Designing a nanobody against UPF0122 protein GX395_02525

The target is UPF0122 protein GX395_02525 from Bacillota, or possibly one domain of it.

Target sequence: MDDLARRALRYDFYGSLLTEKQRQYYDLYFQQDLSLGEISELQGISRTAVYDLLKRTDEALLQYEEKLGLVQKYLAGQAVFQELKQKLEALKEKTAVATGDHSGLNTEISDLWQQVGELLQKLEDSW

Starting nanobody, numbered sequentially along the chain: EVQLVESGGGVVQPGGSLRLSCVASRIDLIYLDVAWYRQTPGNQRDWLATIRHNGKTIYADSVKGRFTVSRDNAKNTVYLQMNSLRPEDTALYYCRDDYLSYWGQGTLVTVSS

Modelled complex:
Amino acid sequence: MDDLARRALRYDFYGSLLTEKQRQYYDLYFQQDLSLGEISELQGISRTAVYDLLKRTDEALLQYEEKLGLVQKYLAGQAVFQELKQKLEALKEKTAVATGDHSGLNTEISDLWQQVGELLQKLEDSW
Amino acid sequence: EVQLVESGGGVVQPGGSLRLSCVASRIDLIYLDVAWYRQTPGNQRDWLATIRHNGKTIYADSVKGRFTVSRDNAKNTVYLQMNSLRPEDTALYYCRDDYLSYWGQGTLVTVSS
Repeated sequence: MDDLARRALRYDFYGSLLTEKQRQYYDLYFQQDLSLGEISELQGISRTAVYDLLKRTDEALLQYEEKLGLVQKYLAGQAVFQELKQKLEALKEKTAVATGDHSGLNTEISDLWQQVGELLQKLEDSW
Repeated sequence: EVQLVESGGGVVQPGGSLRLSCVASRIDLIYLDVAWYRQTPGNQRDWLATIRHNGKTIYADSVKGRFTVSRDNAKNTVYLQMNSLRPEDTALYYCRDDYLSYWGQGTLVTVSS
């Protein structure tokens, strides 16, 4: 995960904790790609003031993550979901090979695999 | 005082490679757009490449595919990796940010056999 993606996640999780002014400037710079000069002209303040605001805002988001760790927990959870999906797919494949002529059991196993897949997707979507 | 200092220049043979550094003091480069330029005597400075604050990179056609701009946040440094160097790449190379908008001393690159 690169620095840009982590910054975007911190803003996703903690942006509501920022002031309206902090969110406005952060959006202009990091989401809308305006330069310091463009923001300075648009907002009627110095480039130094824009830079200081952006730096302090980013530091606040970093400190929220240091205290709360939600981005880290989210990324760790996504990794676990992907590993679980891989292991279930492997198990499904091995179960299909091993079950032979037990057609009633094969139907029950197939139904269980579908249910597990649906639950896993539902859990992944909840993040 | 806020400063950008270029380094890494030198003499290299055609086809060779060189990596230039742009080191900032007293300002965090991760919040800035940084661009590389070069200049030959009697000519204007030519824009070569930009790395944006959002990490996007943009290159002049003359260097696209041969030069790569990158950023190391831990060292507060922007790099210009120059590959497949040609004699026409001989120039004084500068980095510039969008905060202070002034020129440093530059670093000299000479490509000759």

Nothing here was measured in an experiment: all structures and binding effects are computational predictions.

Would Y99F, in the nanobody's CDR3, help or hurt the interaction with the target?

Result: Neither, really, according to the prediction. Y99 rests against target L36, R47, T48 and Y51, and F99 keeps all of these except Y51. The tyrosine hydroxyl makes no hydrogen bond here, which may be why removing it matters little. The starting sequence remains the working design, the best so far and the base for the next mutant.

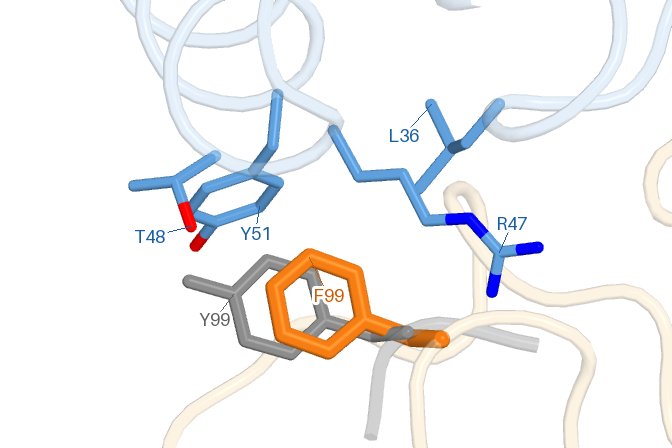
Y99F beside target L36, R47, T48 and Y51, with the old side chain gray, the new one orange and target residues blue. Only one of the repeated predictions is pictured each time, with dashes for its possible hydrogen bonds; the text counts only contacts that most of the models share.

What is the expected binding outcome of N54K in CDR2?

Result: Probably unchanged binding. N54 hydrogen-bonds to target D33 and lies against it. Lysine still touches D33 and reaches target L4, but bonds to the backbone of target F30 instead. This looks like an even trade, and it is not kept.

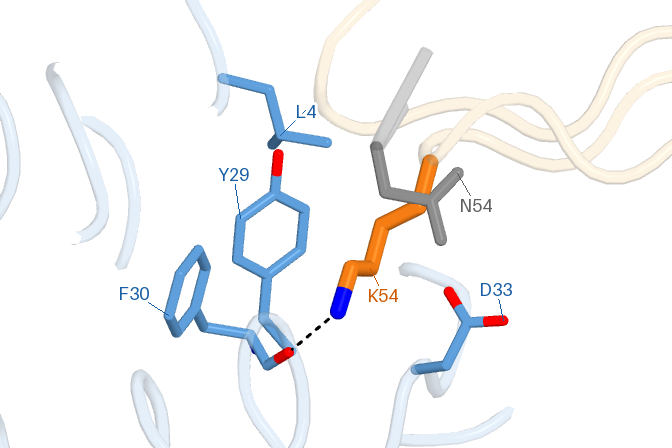
N54K with target L4, Y29, F30 and D33.

We need a binder at least as good as the working design. Does the mutant with L29I and Y31F in CDR1 and S101D in CDR3 clear that bar?

Result: Yes, and it is predicted to surpass it. Binder position 29 has no steady target contact before or after. F31 gives up the tyrosine's hydrogen bond to target D58 but keeps its backbone bond to target Y29 and its packing on F30, Y51, K55 and D58, and adds L54. Where S101 made no lasting contact, D101 forms a salt bridge with target R47. Either the added nonpolar contact or the charge pair could help, so no single substitution gets the credit. All three enter the working design.

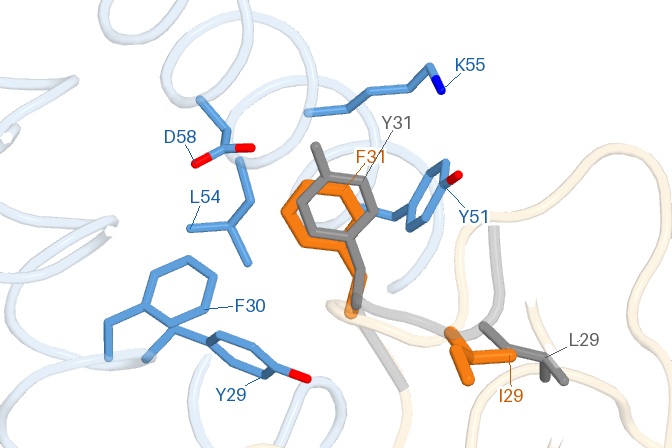
Y31F and L29I with target Y29, F30, Y51, L54, K55 and D58.

Would F31G, Y99L and D101W together help or hurt?

Result: Hurt, and badly, in the prediction. The mutant cannot be placed reliably on the target, so its contacts are unknown. It removes the ring that sat among target F30, Y51 and L54, shrinks the side chain against L36, and drops the charge paired with R47. Any of these could contribute, and none is kept.

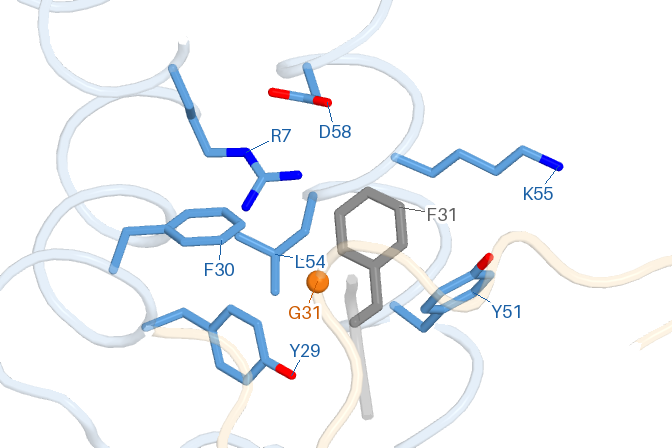
F31G with target R7, Y29, F30, Y51, L54, K55 and D58.

What is the expected binding outcome of I30M in CDR1?

Result: Probably diminished binding. I30 packs against target R7, whereas methionine only grazes R7, Y29 and D58. A flexible chain may settle here less well than the compact, branched isoleucine, which stays.

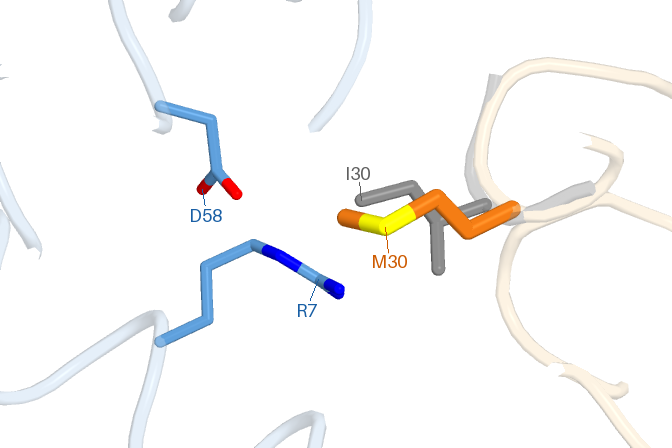
I30M with target R7 and D58.

Does a mutant with I27L in CDR1, H53S in CDR2 and D98N in CDR3 at least match the working design?

Result: No, it is predicted to fall far short, and no dependable binding arrangement emerges. Beforehand, I27 leans on target Y51, H53 hydrogen-bonds to target Y29 and packs on Y29 and D33, and D98 only brushes target S35, L36 and R47. Losing the well-connected histidine is a plausible cause, but it is not tested alone here. All three are discarded.

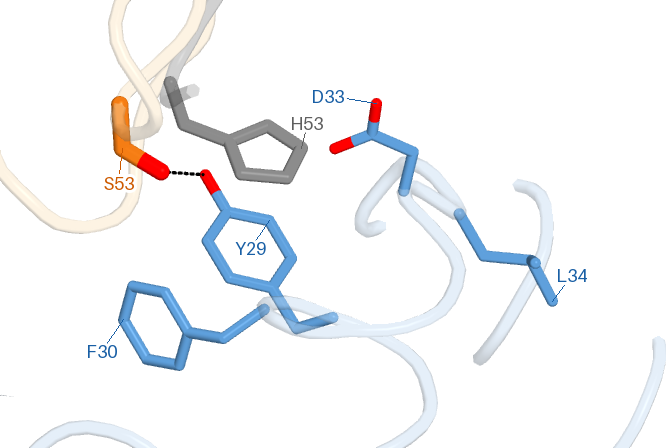
H53S with target Y29, F30, D33 and L34.

Would L32R in CDR1 help or hurt?

Result: Hurt severely, by the prediction, leaving no trustworthy model of the complex. L32 hydrogen-bonds to target Y29 through its backbone, which arginine could also do, so the contacts do not explain the loss. Perhaps a long, charged side chain disturbs the loop's shape. L32 stays.

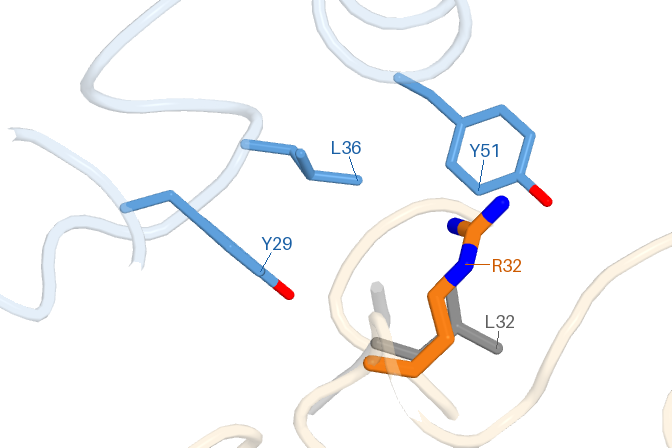
L32R with target Y29, L36 and Y51.

What is the expected outcome of N54K now that the working design carries L29I, Y31F and S101D?

Result: Probably improved binding. Lysine again swaps the hydrogen bond to target D33 for one to the backbone of target F30, and now packs on both residues. Binder I30 gains contact with target L4 and F30. Binder D28 leaves target Y51 and K55 for a salt bridge with R7, while binder Y99 loses target T48. The same substitution was neutral earlier, so its value seems to depend on how the neighboring CDR1 sits. N54K is kept.

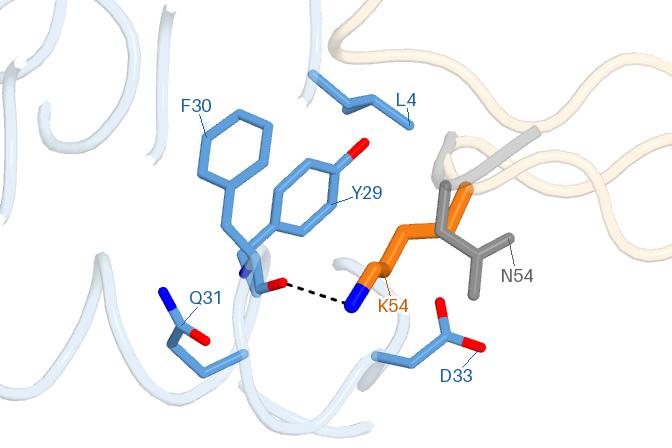
N54K with target L4, Y29, F30, Q31 and D33.

Is the H53M mutant at least as good as this new working design?

Result: No, its predicted binding is far weaker. H53 lies against target Y29 and D33, hydrogen-bonding to D33 and to the backbone of Y29. Methionine touches target L4, Y29 and F30 but makes neither bond, and binder K54 loses its packing on F30. Nonpolar contact apparently cannot replace the polar ring, so H53 stays.

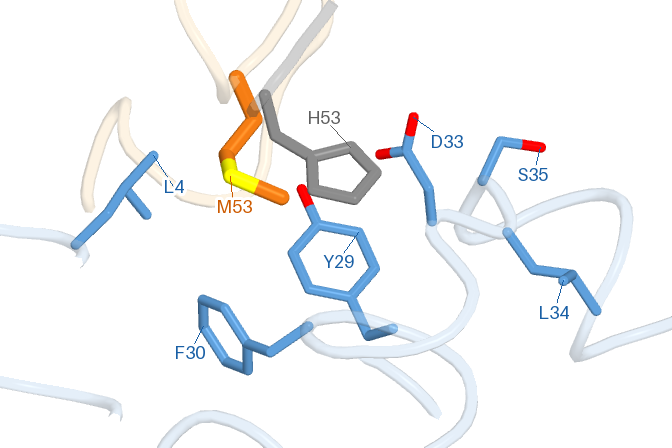
H53M with target L4, Y29, F30, D33, L34 and S35.

Would L100D in CDR3 help or hurt?

Result: Neither, as modelled. L100 sits against target L36, R47 and Y51, while aspartate finds no steady partner. Binder Y99 picks up packing and a hydrogen bond with target T48, which may offset that loss and the loss of binder D28's bridge to target R7. The working design is unchanged.

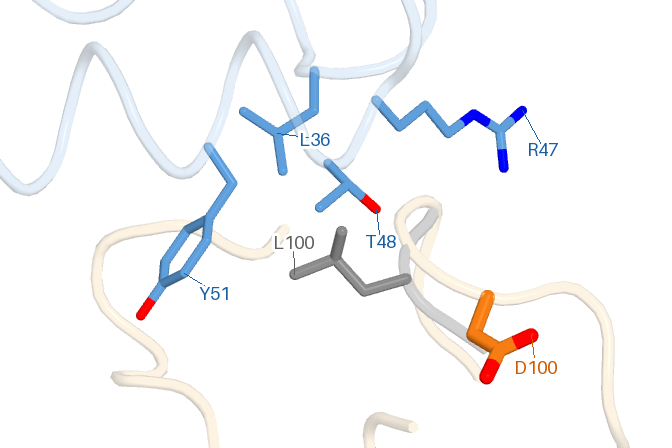
L100D with target L36, R47, T48 and Y51.

What is the expected binding outcome of I30W?

Result: Probably diminished binding. I30 now packs on target L4, R7 and F30, and its backbone bonds to target Y29. Tryptophan keeps R7 and F30 and reaches D58, but loses L4 and the backbone bond. Binder D28 shifts from target R7 back to Y51 and K55, suggesting that the bulky ring displaces the loop. I30 stays.

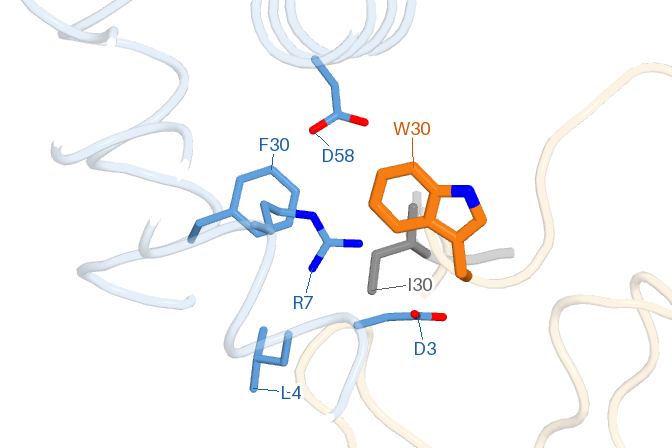
I30W with target D3, L4, R7, F30 and D58.

Does the F31L mutant hold its own against the working design?

Result: No, it is predicted to fall well below it. Leucine keeps the backbone bond to target Y29 and touches F30, Y51 and K55, but no longer reaches L54 or D58. Binder I30 also loses its hold on target L4 and Y29. Since tyrosine and phenylalanine both serve here, the site seems to need an aromatic ring's size and shape. F31 stays.

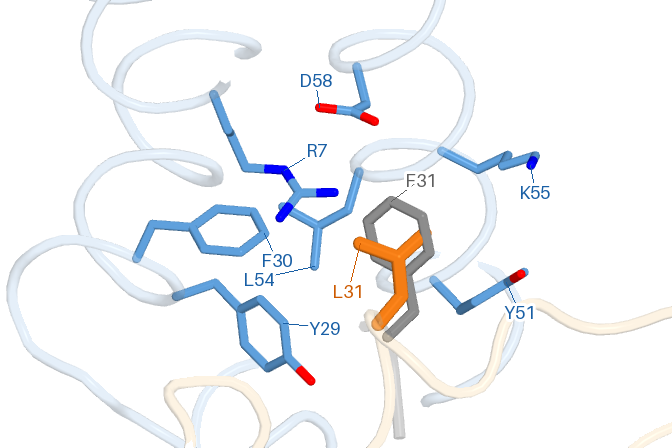
F31L with target R7, Y29, F30, Y51, L54, K55 and D58.

Would L100E help or hurt?

Result: Neither, the prediction suggests. Like aspartate, glutamate gives up the leucine's contacts with target L36, R47 and Y51 and forms no salt bridge, while binder Y99 again engages target T48. Position 100 appears to tolerate an acid without profiting from it. The substitution is not kept.

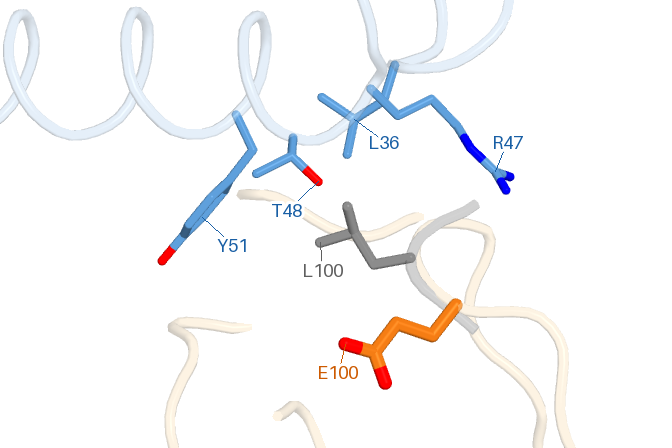
L100E with target L36, R47, T48 and Y51.

What is the expected binding outcome of I30K?

Result: Probably diminished binding. Lysine forms a salt bridge with target D58 but brings its positive charge close to target R7. Isoleucine's packing on target L4, R7 and F30 disappears, as does its backbone bond to Y29. Repulsion and lost packing likely outweigh the new bridge, and I30 stays.

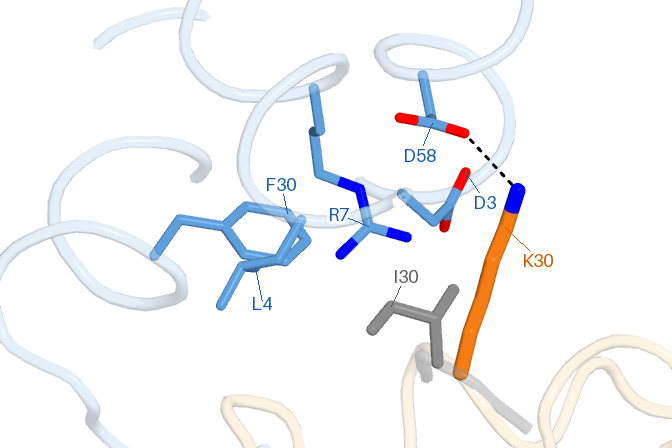
I30K with target D3, L4, R7, F30 and D58.

Does the mutant with I30R and V34I in CDR1 and R52K in CDR2 reach the standard of the working design?

Result: No, it is predicted to miss by a wide margin. R30 trades isoleucine's packing for a bridge to target D58, and sits near the like charges of target R7 and K55. Binder position 34 has no steady target contact either way. K52 loses the arginine's hydrogen bond to the backbone of target D33 and only skims D33 and S35. The changes at 30 and 52 may both contribute, and nothing is carried forward.

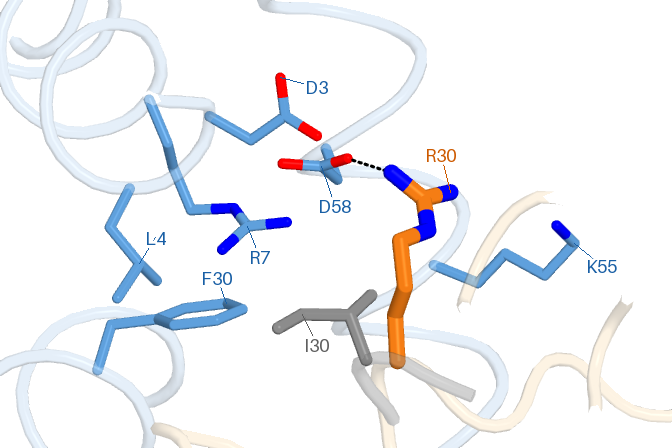
I30R with target D3, L4, R7, F30, K55 and D58.

Would R52Y help or hurt?

Result: Hurt, in the prediction. R52 hydrogen-bonds to the backbone of target D33, whereas tyrosine makes no lasting contact. Binder H53 also loses its bond to D33, although binder K54 gains a salt bridge there. Arginine's reach and hydrogen-bonding tip seem to suit this target loop, so R52 stays.

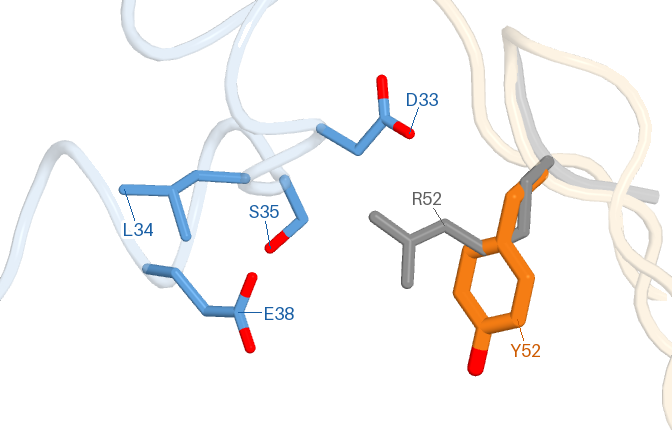
R52Y with target D33, L34, S35 and E38.

What is the expected outcome of Y99F in the present working design?

Result: Probably improved binding. Here Y99 touches target S35 and L36 and bonds to R47 through its backbone. F99 instead packs on target L36, R47, T48 and Y51. At the start, tyrosine already occupied that patch and the swap was neutral. Now phenylalanine seems to recover packing that tyrosine has lost. Y99F is kept.

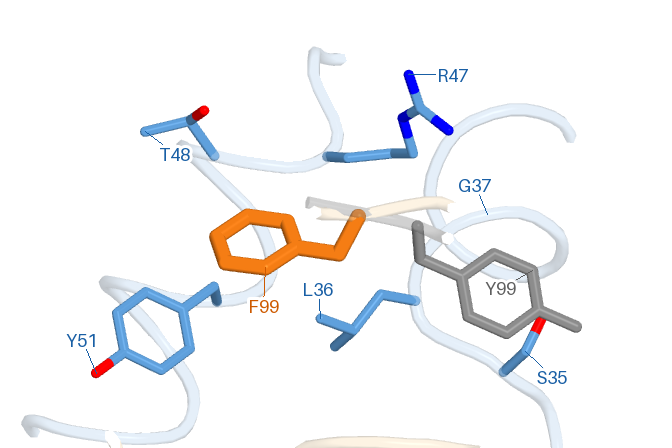
Y99F with target S35, L36, G37, R47, T48 and Y51.

Is a mutant with F31N, K54F and D98Y at least as good as the working design?

Result: No, it is predicted to be far worse, and its position on the target is uncertain. The substitutions remove the ring against target Y51 and L54, replace the lysine bonded to the backbone of target F30, and add bulk where D98's backbone bonds to target R47. The large loss with F31L makes F31N a suspect, though the effects cannot be separated. None is kept.

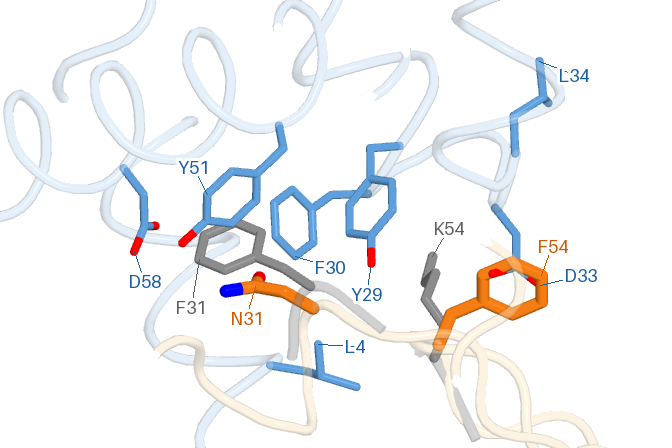
F31N and K54F, laid onto the earlier design's pose, with target L4, Y29, F30, D33, L34, Y51 and D58.

The best design overall carries L29I, Y31F, N54K, Y99F and S101D. Its predicted binding is far better than that of the start, with moderate confidence in the modelled interface.

Final sequence: EVQLVESGGGVVQPGGSLRLSCVASRIDIIFLDVAWYRQTPGNQRDWLATIRHKGKTIYADSVKGRFTVSRDNAKNTVYLQMNSLRPEDTALYYCRDDFLDYWGQGTLVTVSS

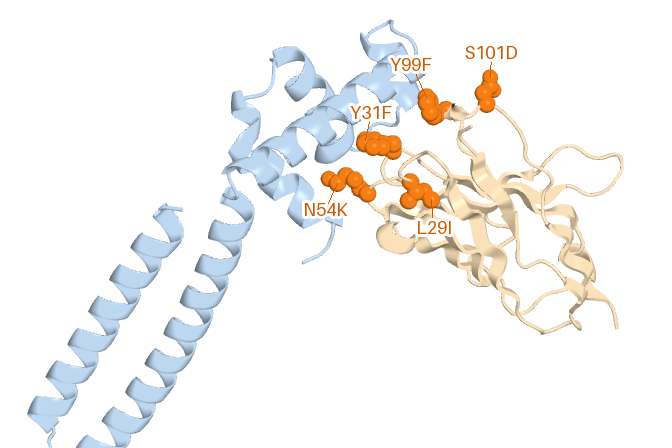
The final complex, with the target pale blue, the binder pale orange and the side chains that differ from the start as orange spheres.

In CDR1, the predictions favor an aromatic ring at binder position 31, against target Y51, L54, K55 and D58, and a compact, branched hydrophobic residue at 30, against target L4, R7 and F30. The backbone of binder residues 30 to 32 hydrogen-bonds to target Y29, flanked by I27 on target Y51 and D28 paired with target R7.

In CDR2, they favor polar side chains around target D33: arginine at 52, which also bridges to target E38 in the final model, histidine at 53, and lysine at 54. In CDR3, they favor phenylalanine at 99, on target L36, R47, T48 and Y51. The gains at 54 and 99 appear only after other substitutions, so a neutral change can be worth retesting. Position 100 tolerates acids, and the separate value of binder I29 and D101 is unknown.

The predictions argue against a smaller, nonaromatic residue at 31, bulky, flexible or positive side chains at 30, arginine at 32, and giving up the hydrogen bonds made by 52 and 53.